The target was the small heat shock protein HSP20 from Paenibacillus.

Target sequence: MNMKKVKEWMELANQCATGDFWGTIMDSNDQDDPLSTTPESWSPPVDIFSTSDETFILVELPGIRKEELDLTMIGDSLIIKGMKNNRIPIEDSILSERYTGTFERSIRLPYPVQWNTVSAKLAEGMLVLRFPLPLYREAKISVE

Starting nanobody, numbered sequentially rather than by an antibody scheme: EVQLVESGGGLVQAGGSLRLSCVASGITYDLLNMAWYRQPPGNERDWVATILGGNQVYADSVKGRFTVSRDNAKNTLYLQMNSLEPEDTATYYCWDYRNEIWGQGTLVTVSS

All structures and effects on binding described here were computed predictions, not measurements.

The first candidate carried L32D in CDR1 and N55L in CDR2, and the predicted consequence for complex formation was a large loss. No reliable binding mode emerged. The binder's L32 had made no lasting contact, whereas its N55 had hydrogen-bonded to the backbone of target T51 and rested against target L133. Leucine cannot form that side-chain bond, which may have contributed.

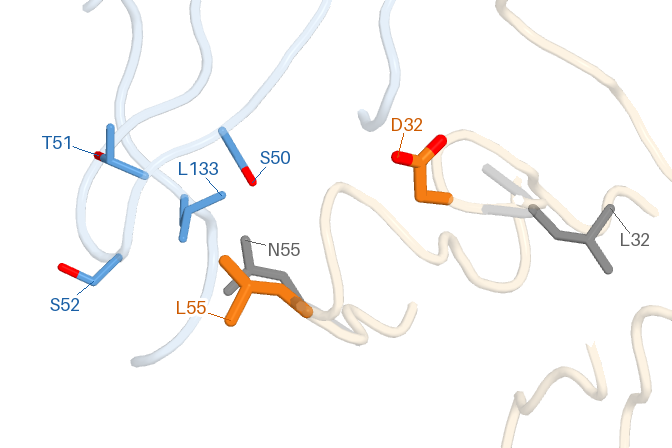
N55L and L32D near target S50, T51, S52 and L133, with old side chains gray, new ones orange and target residues blue. Throughout, dashed lines are the polar contacts of just the one model drawn; the discussion ignores those that don't recur across predictions.

With the starting design still the incumbent, L52S and V57G sharply lowered predicted affinity. In CDR2, L52 had lain against target S50 and P110, and V57 against target Y111 and P134. Serine and glycine offer those rings little nonpolar surface, a plausible reason why the complex could no longer be placed with confidence.

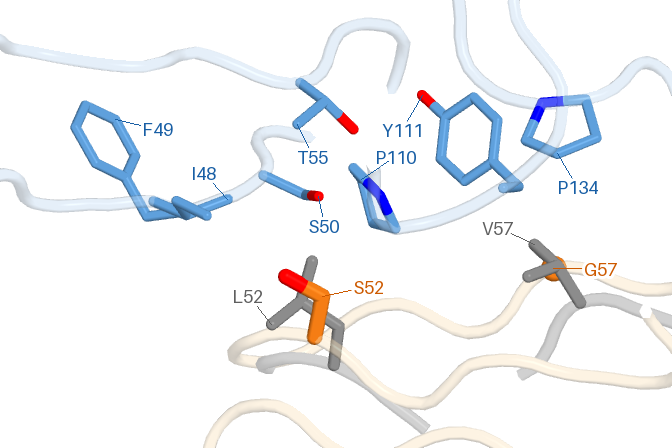
L52S and V57G, with target S50, P110, Y111 and P134.

In the model, D30N and L32D in CDR1, with Y97F and N99S in CDR3, left the interface about as strong as before, and the incumbent was retained. Binder positions 30, 32 and 99 had no persistent contacts before or after. F97 lost the tyrosine's hydrogen bond to the backbone of target P110 but still met target R108 and P110, and added L109. The hydroxyl thus seemed dispensable, and the tolerance of L32D here cast suspicion on N55L in the earlier loss.

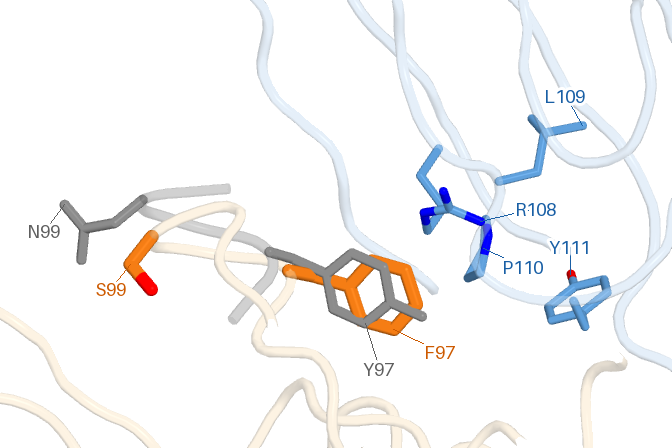
Y97F and N99S, with target R108, L109, P110 and Y111.

L52H, W95D, Y97W and E100Y were evaluated together, and the prediction was strongly unfavorable, with no dependable pose. Histidine made binder position 52 more polar. In CDR3, aspartate removed the indole that had lain against target R108, tryptophan enlarged the ring beside target P110, and tyrosine gave up the salt bridge to target R105. Any of these could have been responsible.

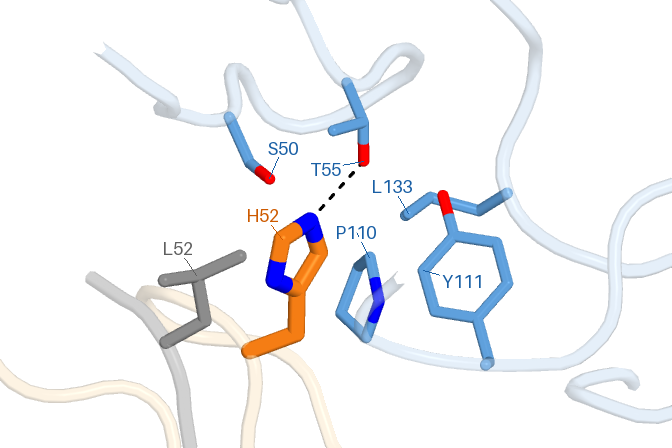
L52H, with target S50, T55, P110, Y111 and L133.

For T50N with Y97H, there was reason to expect much weaker binding. The binder's T50, in CDR2, and Y97 had both touched target P110 and hydrogen-bonded to its backbone. Asparagine and histidine can also donate hydrogen bonds, yet no convincing complex formed, suggesting that shape and nonpolar contact mattered around this proline.

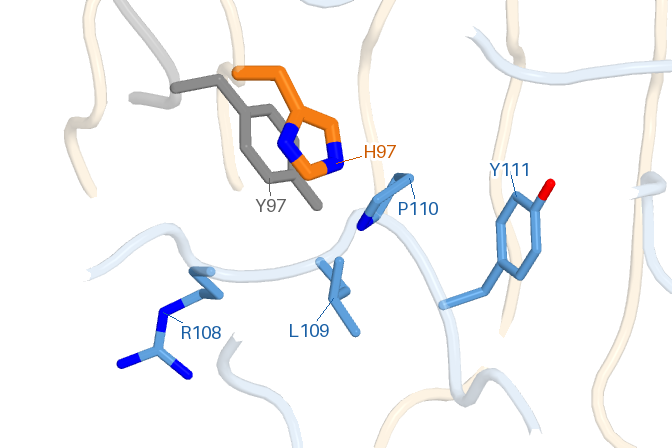
Y97H, with target R108, L109, P110 and Y111.

The next candidate combined L52I, N55D, V57I and E100D, and its computed consequence was a large loss. Although the edits looked conservative, the pose became uncertain. Isoleucine altered the branching at binder position 52 and the bulk at 57, D55 lacked an amide to donate to the backbone of target T51, and D100 had less reach toward target R105. Their effects could not be separated.

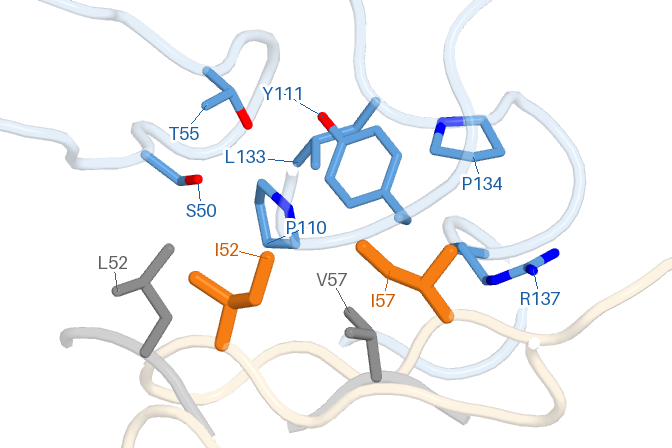
L52I and V57I, with target S50, P110, Y111 and P134.

Against the same baseline, V57I and Y97F raised predicted affinity, and this candidate became the incumbent. The binder's I57 kept the valine's contacts with target Y111 and P134. F97 stayed against target P110 but lost the backbone hydrogen bond and the contact with target R108. A snugger nonpolar fit was conceivable, but the contacts did not explain the gain.

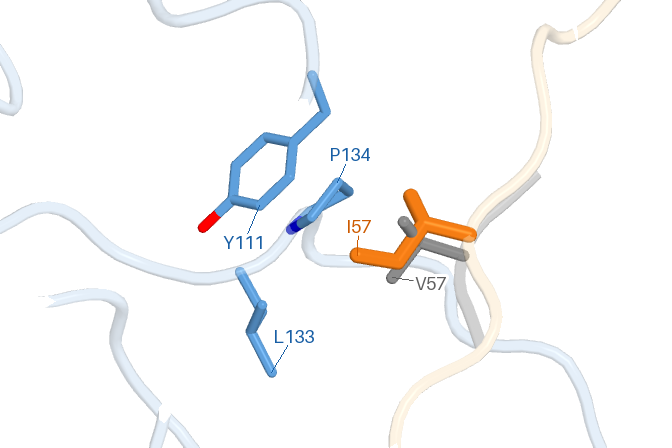
V57I, with target Y111, L133 and P134.

Applied to this new incumbent, L52I, N55P, Y58F and E100K greatly weakened the modelled interface, leaving no trustworthy pose. The binder's Y58, in CDR2, had been free of steady contacts. Proline, however, removed the amide that bonded to target T51 and restricted the backbone, while lysine put a positive charge where glutamate had paired with target R105. Either, or the altered branching at binder position 52, might have been costly.

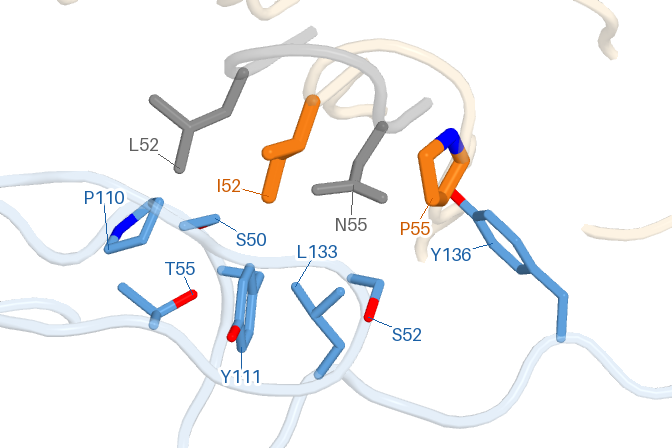
L52I and N55P, with target S50, T55, P110 and L133.

When T50S, L52F, Y58F and F97E were assessed, the computed verdict was strongly unfavorable. The binder shifted on the target. Its S50 kept the hydrogen bond to the backbone of target P110 but lost the packing, perhaps for want of threonine's methyl group. Its F52 spread across target I48, F49, S50, T55, P110, Y111 and L133, while F58 remained unengaged. E97 left target P110 for I48, and binder N55 lost its bond to target T51. Broader contact at one position evidently did not offset the other changes.

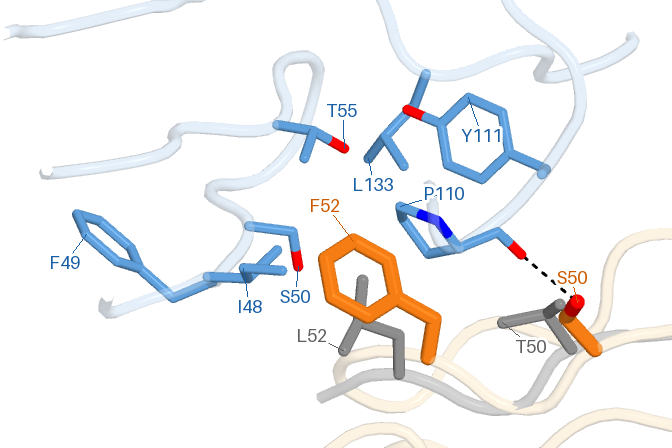
L52F and T50S, with target I48, F49, S50, T55 and P110.

I57T and Y58P were expected to make binding much weaker, and no pose was well supported. Threonine brought a hydroxyl to where isoleucine had met target Y111 and P134. Binder position 58 had lacked stable contacts, but proline there removed a backbone hydrogen-bond donor and may have distorted the chain.

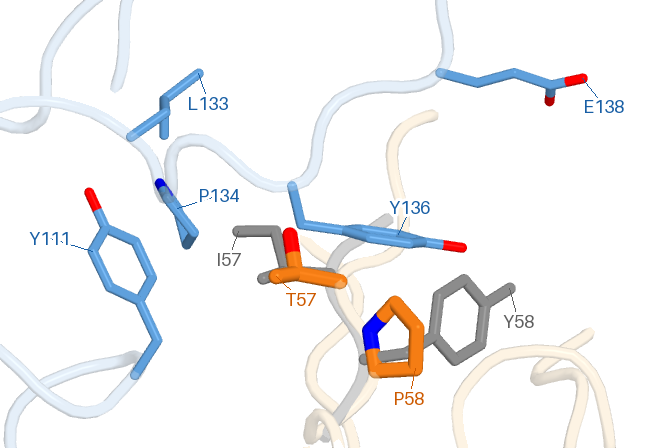
I57T and Y58P, with target Y111, P134, Y136 and E138.

For L52A, I57D, Y58R and W95G, the predicted consequence was a large loss, without a credible complex. Alanine withdrew bulk from target P110, glycine removed the ring beside target R108, and aspartate brought charge to target Y111 and P134. The combined loss of nonpolar contact probably sufficed, whatever R58 did.

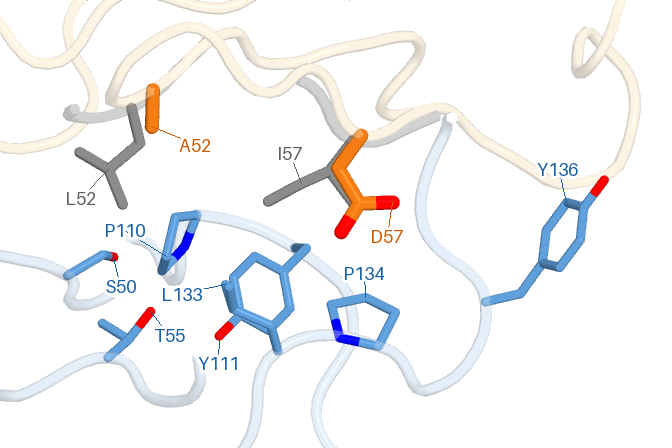
I57D and L52A laid onto the incumbent's pose, with target S50, P110, Y111 and P134.

Relative to the incumbent, I57K and F97S steeply lowered computed affinity, and the binder found no settled position. Lysine put a charge by target Y111 and P134, and serine removed the ring over target P110. Since aspartate at binder position 57 had also accompanied a loss, that site seemed to prefer hydrocarbon to either charge.

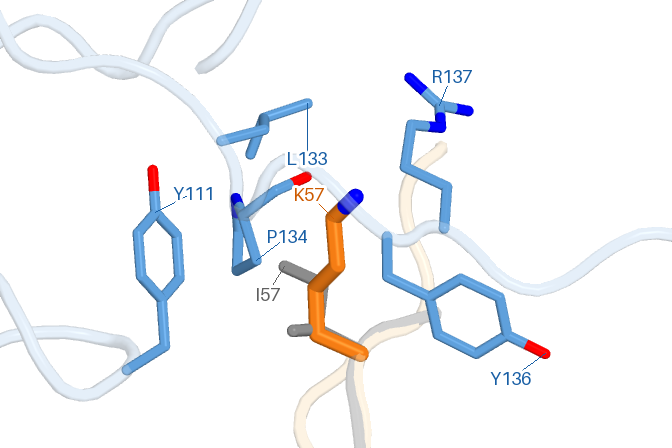
I57K laid onto the incumbent's pose, with target Y111, L133 and P134.

According to the model, L52W and Q56N, both in CDR2, strengthened the interface, and both passed into a new incumbent. W52 gave up target S50, kept P110, reached I48, T55 and Y111, and hydrogen-bonded to T55. Binder position 56, previously unengaged, now grazed target Y136 and E138. The binder's F97 picked up target R108 and L109, while its N55 lost the bond to target T51, which was therefore not indispensable. The indole's mix of broad surface and a hydrogen-bond donor may have suited this partly polar patch, although neither edit was tested alone.

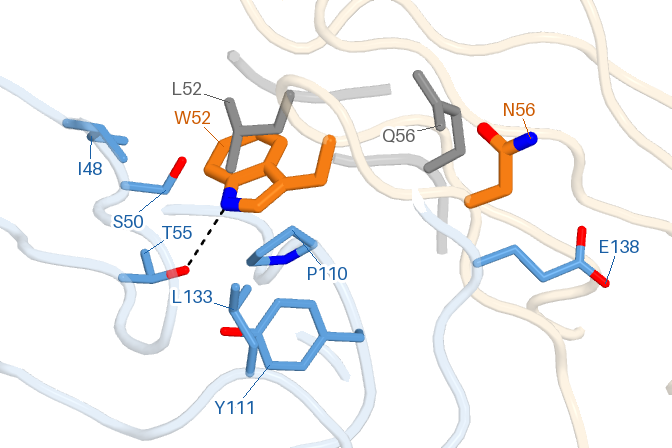
L52W and Q56N, with target I48, T55, P110, Y111 and E138.

N33L, W52L, G54A and I57V were then evaluated, and the prediction was favorable, making this candidate the incumbent. In CDR1, L33 gained nonpolar contact with target I48, where asparagine had held none. The restored L52 met target S50, T55 and P110 and bonded to S50 through its backbone, giving up tryptophan's contacts with I48 and Y111 and its bond to T55. V57 kept target P134 but relinquished Y111 and Y136.

The binder's A54, unlike the glycine before it, formed a backbone-to-backbone hydrogen bond with target K140, and its Y58 did likewise with target Y136. Binder N55 bonded to target S50 and again to T51, whereas framework Y37 lost a hydrogen bond to target D76 and contact with R108. The gain may have come from CDR2 pairing with the target's C-terminal segment while L33 took over I48, but no single edit could be credited.

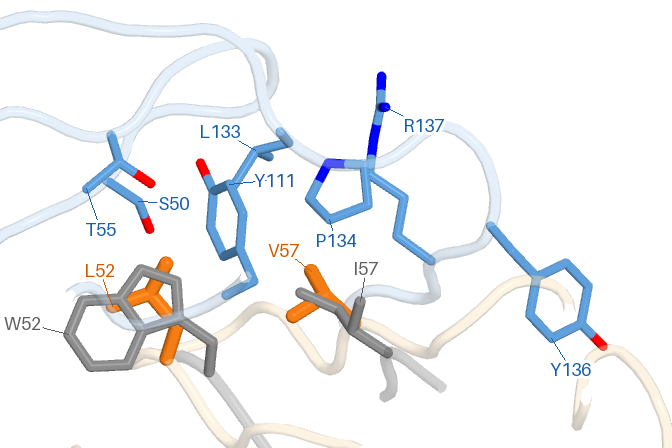
W52L and I57V, with target S50, T55, Y111, P134 and Y136.

With T50K and F97G, binding was expected to be much weaker, and the pose was no longer well defined. A long, charged lysine replaced the compact threonine bonded to target P110, and glycine removed the ring against target R108 and P110. Both edits probably disturbed the fit around that proline, and the incumbent stood.

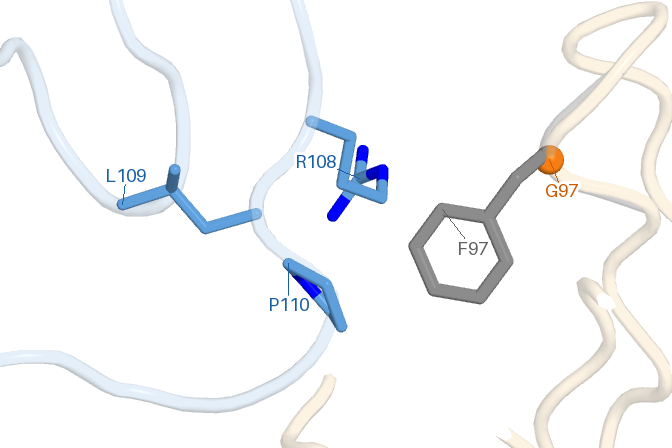
F97G laid onto the incumbent's pose, with target R108, L109 and P110.

The best design overall therefore differed from the start by N33L, G54A, Q56N and Y97F, with positions 52 and 57 back at their original residues. It was predicted to bind far better than the starting nanobody, through a confidently modelled interface.

Final sequence: EVQLVESGGGLVQAGGSLRLSCVASGITYDLLLMAWYRQPPGNERDWVATILGANNVYADSVKGRFTVSRDNAKNTLYLQMNSLEPEDTATYYCWDFRNEIWGQGTLVTVSS

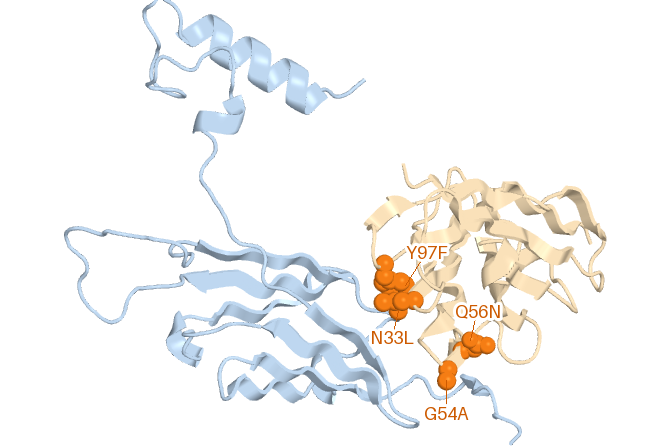
The final complex, with the target pale blue, the binder pale orange and side chains that differ from the start as orange spheres.

Although edits always came in groups, the predictions favored a largely nonpolar enclosure of target P110 and its neighbors. The binder supplied framework W47 against target Y111 and P112, with W47 and T50 both hydrogen-bonding to the P110 backbone. Binder position 52 was best served by leucine or tryptophan, 57 by valine or isoleucine against target P134, and 97 by phenylalanine or tyrosine. The binder's aromatic W95, F97 and W102 lay against target R108, and its L33 covered target I48.

The predictions also favored hydrogen bonding along CDR2: binder N55 with target S50 and T51, and the backbones of binder A54, N56 and Y58 with those of target K140, E138 and Y136, respectively. They argued against very small or charged side chains at binder positions 52, 57, 95 and 97, proline at 55 or 58, and replacement of T50 or N55. Even conservative exchanges such as L52I appeared only in losing candidates, so hydrophobicity alone was not a safe guide.